Researcher: The target is the Fic-like C-terminal domain-containing protein of Noviherbaspirillum saxi: MDVTVEVAALLQVIQGNIPIPAMQAAMGLRNAEHFRKAYLAPAMTAGYLEMTLPDTPRSTRQRYRLTPLCLQRQRDLKGKP

The starting antibody Fv, with heavy (HC) and light (LC) chains each numbered sequentially, is: VH: EVQLQQSGPVLVKPGASVKISCKASGYTFTDYNIHWVRQSNGKSLEWIGRIDPEDGETSYKHNFKDKASLTVDKSSSTAYMELHSLTSEDSAVYYCARMFLEYWGQGTTLTVSS VL: QAVVTQESALTTSPGETVTLTCRSSTGIVSGGHILNWVQEKPDHLFTGLIAGTSARVPGVPARFSGSLIGDKAALTITGAQTEDEAIYFCALLGVTPSVFGGGTKLTVL

In silico complex, binder last:
């Protein structure tokens, strides 16, 4: 996958439907603005991460998950040189 | 260009404490955790701990919890590791590395000798 | 606590493709780990190669690639060069304690 080291690391720690504070905890990052700019936004722009509630983006119930594209690209890495 | 510059080699007697510095440049210091790692005689690497420069939060490998103290100075973009109650078994090369081990300091050789 | 296992040594020749592997006792994907590859050259020169299984660190040559083979992480050098003779470590981050493998000495003859 042609992503930054930051995005690649984020995609490795995501399991299931996860809220932003749990993603930050899994990364060990306390700076929310840096997390959003360097991790979350690029991963979503690349099409690897998506909201579970896209119609209400500011919902307090918002969660994020790996996209089908991401899961396919992770399978494609398997066995690749 | 990201650079981690460590303090120079140290020779001390058993029982001493030392403080090793790691000055970061070329990026926003508080955006990335700093890991500390040692390499003893032989080739193996041992993770010591990490620090989040944003708020100073640390985690340590269990056997280093009383041996090492990690701190930062945000104003100088410098991370520090203090090692306590040194013995000859602590002689090694000590490294700082950025969060994903992508950038490393040049190493600081610690020799503990009677 | 994870135990990370690598080949002790491998030998290759210039122009050949060689693959180094890294296995974790706790699993790489299932453990929530961030898998990284690091190169050590003489005089303790450490350089990060791969982060997050597959992302090359900026400036790392394209001949280095990261992947998964079964339950192992893999570092592949496609078209090895004599300058690639080094010790290669894998590391699991993201879970305390972070753990390094024992390192693979790659000889390029």
């Amino acid at each position: 996958m042609d992503v930054t080291v930051e995005v690649a690391a984020l995609l490795q720690v995501i399991q299931g439907n996860i809220p932003i504070p749990a993603m930050q905890a899994a990364m060990g990052l306390r700076n929310a603005e840096h997390f959003r700019k360097a991790y979350l936004a690029p991963a979503m722009t690349a099409g690897y991460l998506e909201m579970t509630l896209p119609d209400t983006p500011r919902s307090t119930r918002q969660r994020y998950r790996l996209t089908p594209l991401c899961l396919q690209r992770q399978r494609d890495l398997k066995g690749k040189p | 260009e990201v650079q981690l510059q460590q303090s120079g080699p140290v020779l001390v007697k058993p029982g001493a404490s030392v403080k090793i510095s790691c000055k970061a440049s070329g990026y926003t210091f508080t955006d990335y955790n700093i890991h500390w790692v040692r390499q003893s005689n032989g080739k193996s690497l041992e993770w010591i701990g990490r620090i989040d420069p944003e708020d100073g939060e640390t985690s340590y490998k269990h056997n280093f919890k009383d041996k090492a103290s990690l701190t930062v100075d945000k104003s100088s973009s410098t991370a520090y590791m203090e090692l306590h109650s040194l013995t000859s078994e602590d002689s090694a090369v000590y490294y700082c590395a950025r969060m994903f081990l992508e950038y490393w300091g040049q190493g600081t050789t610690l020799t503990v000798s009677s | 606590q994870a135990v990370v296992t690598q080949e002790s040594a491998l030998t290759t020749s210039p122009g050949e493709t060689v693959t180094l592997t890294c296995r974790s006792s706790t699993g790489i994907v299932s453990g929530g780990h961030i898998l990284n590859w690091v190169q050590e050259k003489p005089d303790h020169l450490f350089t990060g190669l791969i982060a997050g299984t597959s992302a090359r660190v900026p400036g790392v040559p394209a001949r280095f690639s990261g992947s998964l083979i079964g339950d192992k992480a893999a570092l592949t050098i496609t078209g090895a060069q004599t300058e690639d003779e080094a010790i290669y470590f894998c590391a699991l981050l993201g879970v305390t304690p972070s753990v390094f493998g024992g390192g693979t000495k790659l000889t390029v003859l």

Modeller: All structures and binding effects here are computational predictions, with no experimental measurements behind them.

Researcher: After LC G52→N + T53→E in CDR-L2, does the Fv bind more or less avidly?

Modeller: Less avidly, the predictions suggest. Where glycine only grazes the target helix, N52 packs against A8 and A9 and hydrogen-bonds to V5 and Q12. But E53 gives up threonine's hydrogen bonds to target Q12, and several HC contacts disappear. Either mutation could be responsible.

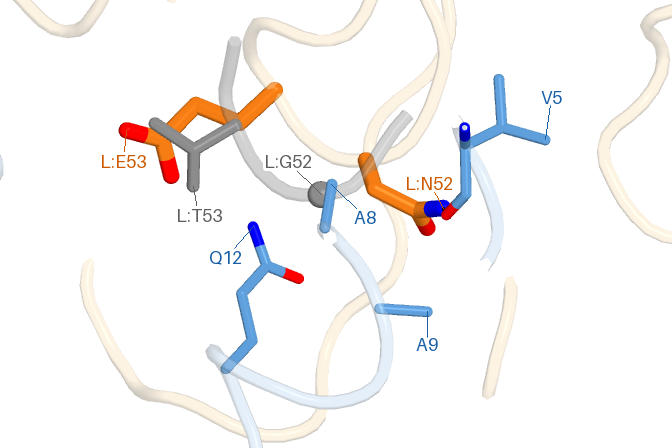
LC G52→N + T53→E near target V5, A8, A9 and Q12, with old side chains gray, new ones orange and target residues blue. In every panel, a dashed line is a polar contact in that particular model; some don't hold up in repeat predictions, and the text doesn't count them.

Researcher: Is binding diminished with LC G52→L alone?

Modeller: Yes, predicted binding is greatly diminished, and the Fv has no reliable placement on the target. Glycine lies beside target A8, A9 and Q12, probably leaving too little room for leucine.

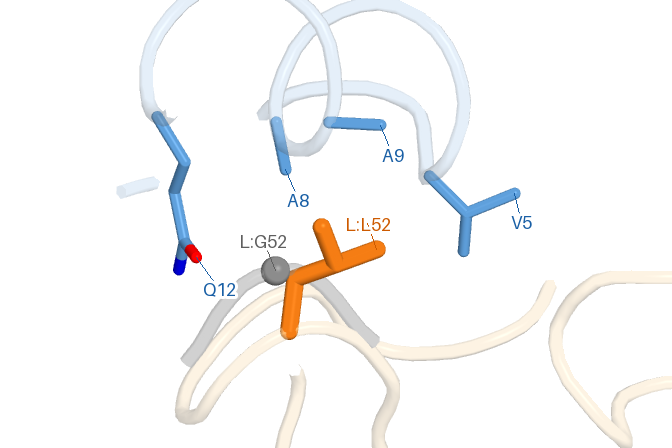
LC G52→L with target V5, A8, A9 and Q12.

Researcher: Would you call LC L35→F, in CDR-L1, a stronger or weaker binder?

Modeller: Weaker, as modelled. The backbone of L35 hydrogen-bonds to target Q12, whereas F35 makes no lasting contact. LC T53 also loses its backbone bond to Q12, so the ring may disturb how these loops sit.

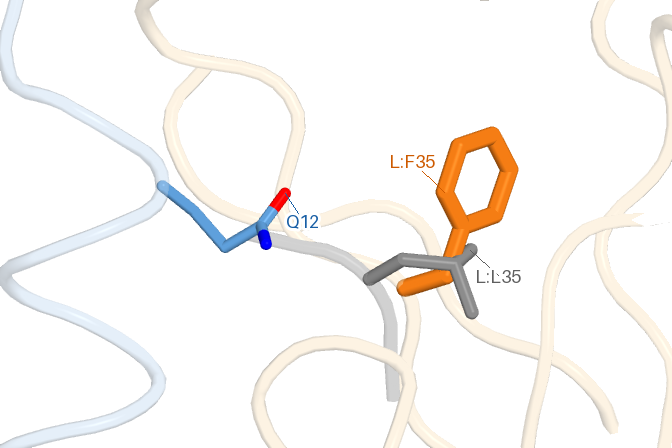
LC L35→F with target Q12.

Researcher: How does HC D31→Y + D52→Q fare against the reference?

Modeller: It is predicted to fare better and becomes the reference. In CDR-H1, Y31 keeps aspartate's packing on target H34 but drops its hydrogen bonds. In CDR-H2, Q52 rests against target G28, which D52 hardly reaches. HC E54 and M99 add packing on target R30 and M27, respectively. Closer packing may explain the gain, though neither mutation can be credited alone.

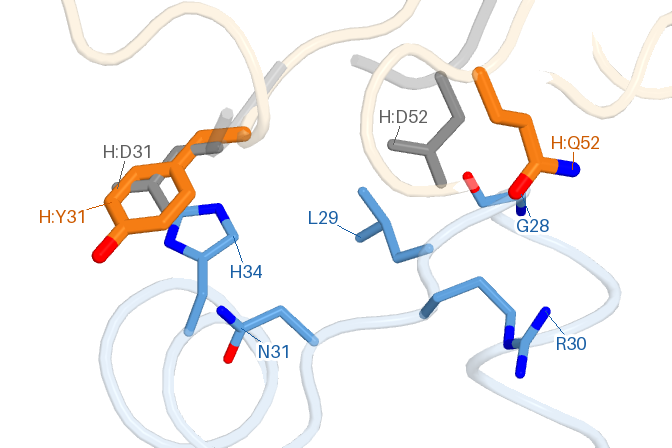
HC D31→Y + D52→Q with target G28, L29, R30, N31 and H34.

Researcher: Does LC I34→E, in CDR-L1, make binding more or less avid?

Modeller: Much less avid, in the prediction. Isoleucine covers target A9 and V13, while glutamate keeps only A9. This nonpolar patch probably offers little to compensate a charged group for leaving water.

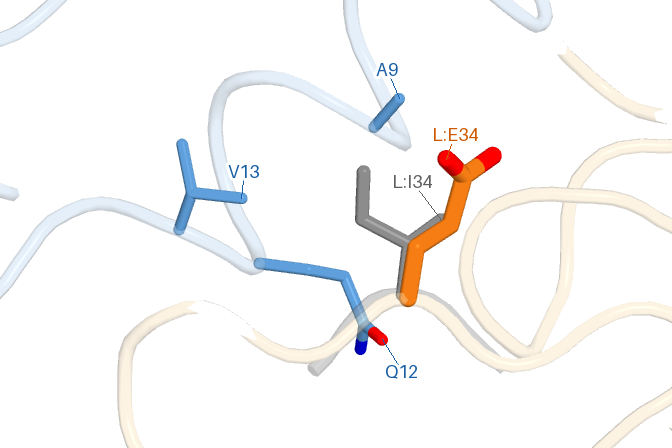
LC I34→E with target A9, Q12 and V13.

Researcher: Is binding diminished by HC F100→H, in CDR-H3?

Modeller: No, it is predicted to be enhanced, and this variant becomes the reference. Phenylalanine packs against target E6, A9, M27 and Y39. Histidine keeps only Y39 but adds a hydrogen bond to it, and HC Y31 and Y32 gain contacts around target H34. A ring that can hydrogen-bond seems to suit this partly polar spot.

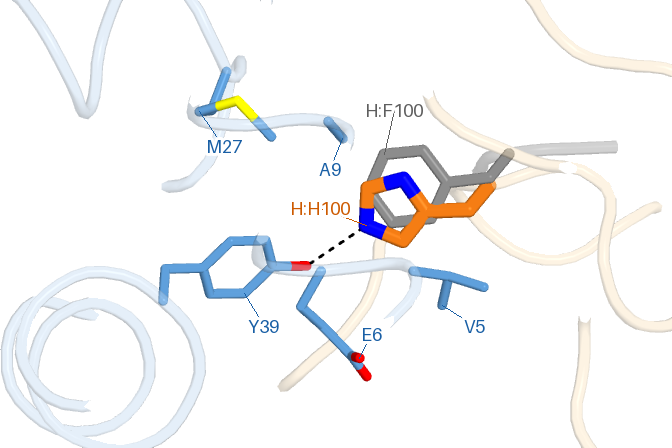
HC F100→H with target V5, E6, A9, M27 and Y39.

Researcher: Would HC Y31→F + LC V57→L give a stronger or weaker binder?

Modeller: A weaker one, by prediction. HC F31 keeps tyrosine's contacts with target N31 and H34, and L57, in CDR-L2, packs against target V5, which valine only brushes. These contacts don't explain the decline.

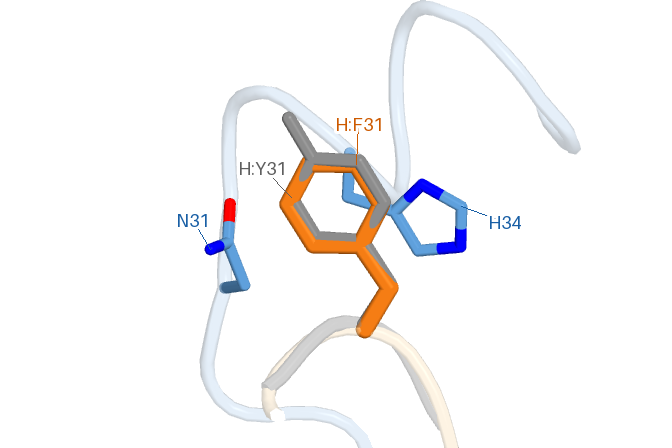
HC Y31→F with target N31 and H34.

Researcher: How does LC I34→H compare with the reference?

Modeller: It is predicted to fare far worse. Histidine touches target A9 and Q12 but leaves V13, and the backbone bond that LC G52 makes to Q12 in the reference disappears. As with glutamate, a polar side chain seems a poor substitute for isoleucine against V13.

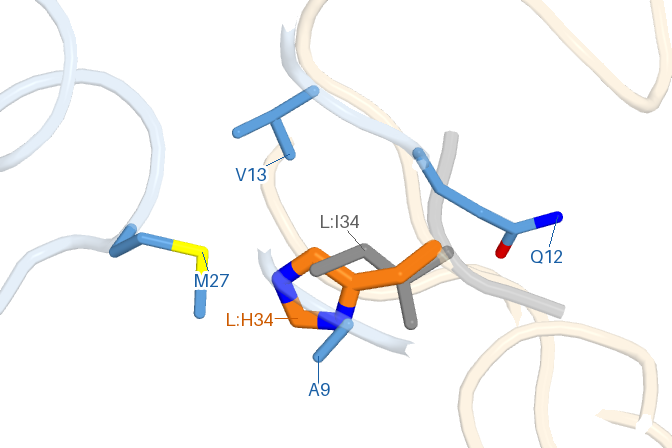
LC I34→H with target A9, Q12, V13 and M27.

Researcher: On the current reference, does LC G52→L bind more or less avidly?

Modeller: Far less avidly, it is predicted. Glycine's backbone hydrogen-bonds to target Q12 here, and leucine again leaves the complex without a dependable arrangement. The HC changes apparently do nothing to relieve the likely crowding.

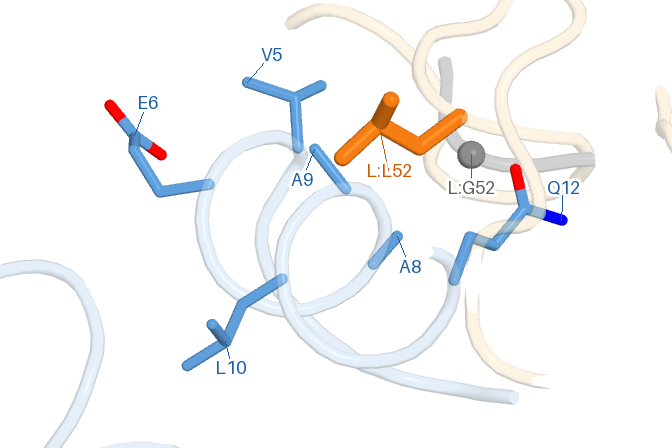
LC G52→L, laid onto the reference pose, with target V5, E6, A8, A9, L10 and Q12.

Researcher: Is binding diminished in the HC Y32→F + LC S54→I variant?

Modeller: Yes, computed binding falls sharply. Without the hydroxyl, HC F32 loses the hydrogen bond and packing with target E6, keeping only H34. LC I54 extends serine's contact with target L77 to M1 and V3, but backbone bonds from LC G52 to Q12 and LC L68 to L77 vanish. The added packing apparently cannot repay the lost bonds, though the two mutations' effects are not separated.

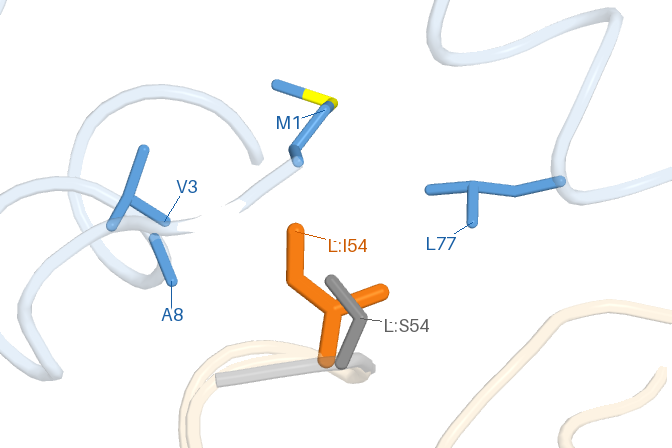
LC S54→I with target M1, V3, A8 and L77.

Researcher: Would you call HC D55→W + E102→Y stronger or weaker?

Modeller: Much weaker, as modelled. In CDR-H2, D55 forms a salt bridge with target R30, while E102, in CDR-H3, sits near the like-charged target E6. The variant docks differently, with W55 on target R61 and Y102 on P68. Losing the salt bridge may contribute, but so may either bulky ring.

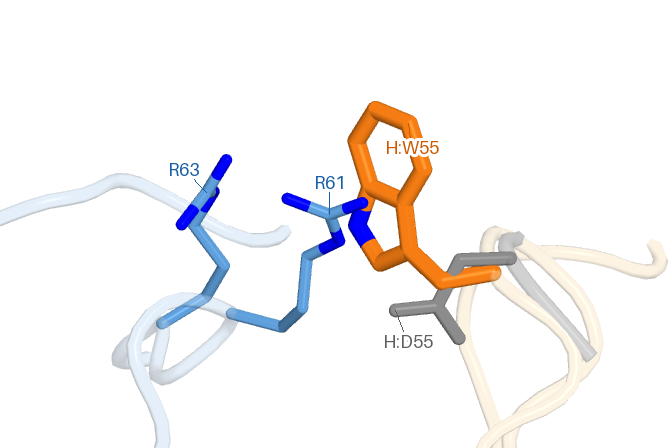
HC D55→W with target R61 and R63, the earlier binder laid onto the new pose.

Researcher: How does HC Y31→D + Q52→N fare?

Modeller: About equally in the predictions, so the reference stays. HC D31 trades packing on target N31 for a side-chain hydrogen bond to H34. N52 bonds to the backbone of target G28, where Q52 bonds to that of R30. Each seems to offer a workable alternative, although opposing effects could be cancelling.

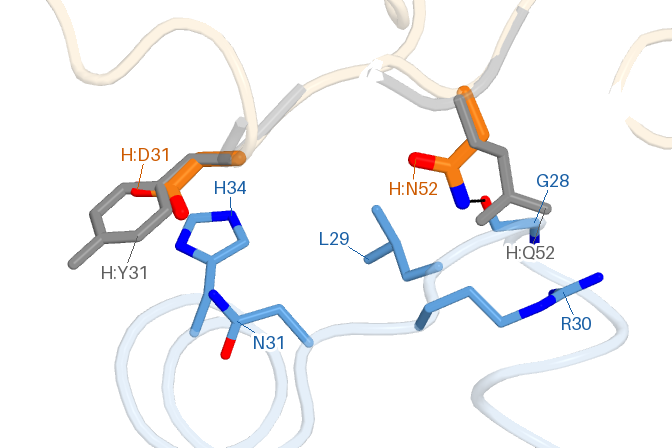
HC Y31→D + Q52→N with target G28, L29, R30, N31 and H34.

Researcher: After LC S30→N + V57→Q, is binding more or less avid?

Modeller: Less avid, the modelling suggests. In CDR-L1, serine's faint contact with target Q15 goes, while Q57 packs against target V5. The contacts give no clear cause. Both variants that enlarge LC V57 decline, but each carries another mutation.

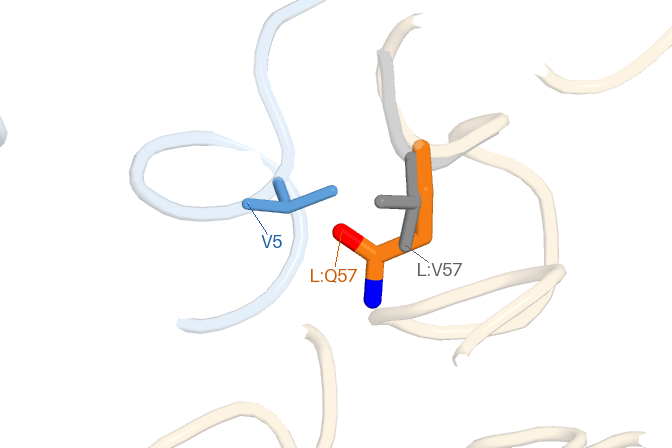
LC V57→Q with target V5.

Researcher: Is binding diminished by HC M99→Q, in CDR-H3?

Modeller: No, predicted binding is enhanced, and this becomes the reference. Methionine packs against target M27 and L29, whereas glutamine hydrogen-bonds to the M27 backbone. HC Y32 gains a hydrogen bond to target H34 and packing on Y39, although HC Y31 and Q52 lose their bonds to H34 and R30. An amide of similar length plausibly satisfies a backbone group that methionine cannot.

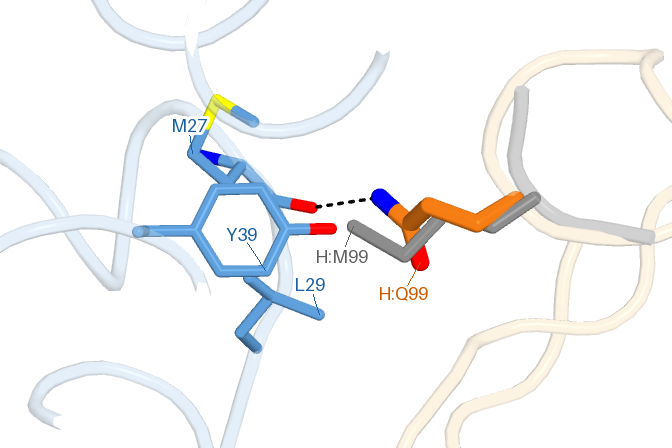
HC M99→Q with target M27, L29 and Y39.

Researcher: Would LC H33→R, in CDR-L1, be stronger or weaker?

Modeller: Neither; predicted binding is comparable, and the reference stays. Both side chains only skim target Q12, so this position probably contributes little.

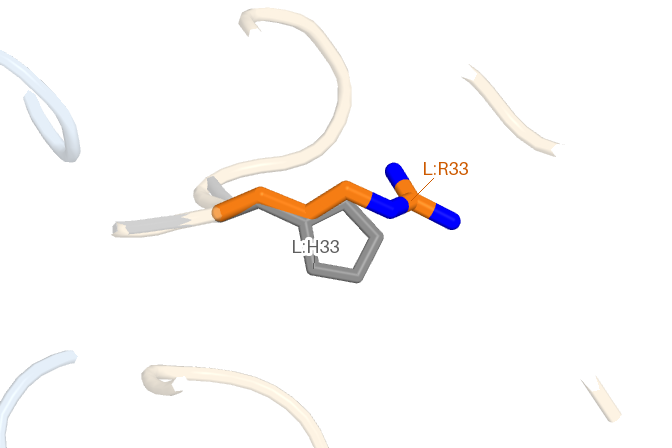
LC H33→R, with no target residue close enough to be drawn.

Researcher: How does HC E57→R, in CDR-H2, fare against the reference?

Modeller: It is predicted to fare about equally, so it is not kept. The salt bridge to target R30 gives way to packing between like charges. New hydrogen bonds from HC N33 and Q52 to the backbone of target M27 and R30 may compensate, and HC D55 is still available to pair with R30.

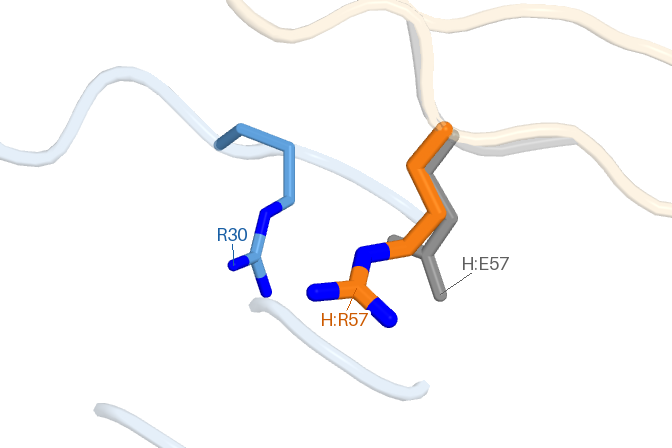
HC E57→R with target R30.

Researcher: Which design is best overall?

Modeller: The one carrying HC D31→Y + D52→Q + F100→H + M99→Q, with the LC unchanged. It is predicted to bind far better than the start, with a confidently modelled interface: VH: EVQLQQSGPVLVKPGASVKISCKASGYTFTYYNIHWVRQSNGKSLEWIGRIQPEDGETSYKHNFKDKASLTVDKSSSTAYMELHSLTSEDSAVYYCARQHLEYWGQGTTLTVSS VL: QAVVTQESALTTSPGETVTLTCRSSTGIVSGGHILNWVQEKPDHLFTGLIAGTSARVPGVPARFSGSLIGDKAALTITGAQTEDEAIYFCALLGVTPSVFGGGTKLTVL

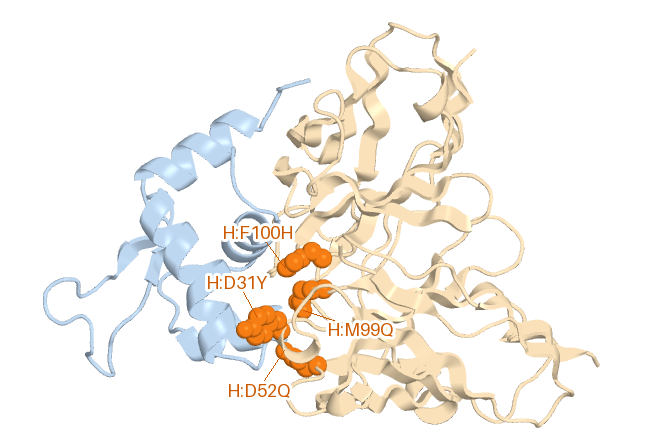
The final complex, with the target pale blue, the binder pale orange and side chains that differ from the start as orange spheres.

Researcher: What does this target want from a binder?

Modeller: Along the target helix from V5 to V13, the predictions favor a close, largely nonpolar fit. That means LC I34 against A9 and V13, the small LC A51 and A55 against V5, and glycine at LC position 52. They also favor keeping LC L35 and T53, which hydrogen-bond to target Q12. LC S54 and L68 hold the target's C-terminal stretch.

On the HC side, they favor well-placed hydrogen bonds: Q99 to the target M27 backbone, H100 to Y39, N33 to the G28 backbone and probably Y32 to E6 and H34. The acidic HC D55 pairs with target R30, while the charge on HC E57 appears dispensable. HC positions 31 and 52 accept tyrosine with glutamine or aspartate with asparagine.

The predictions disfavor bulk at LC position 52, polar or charged side chains at LC 34, phenylalanine at LC 35, and large aromatics at HC 55 and 102 together. Extra packing that comes at the cost of hydrogen bonds to target Q12 or E6 is not reliably rewarded.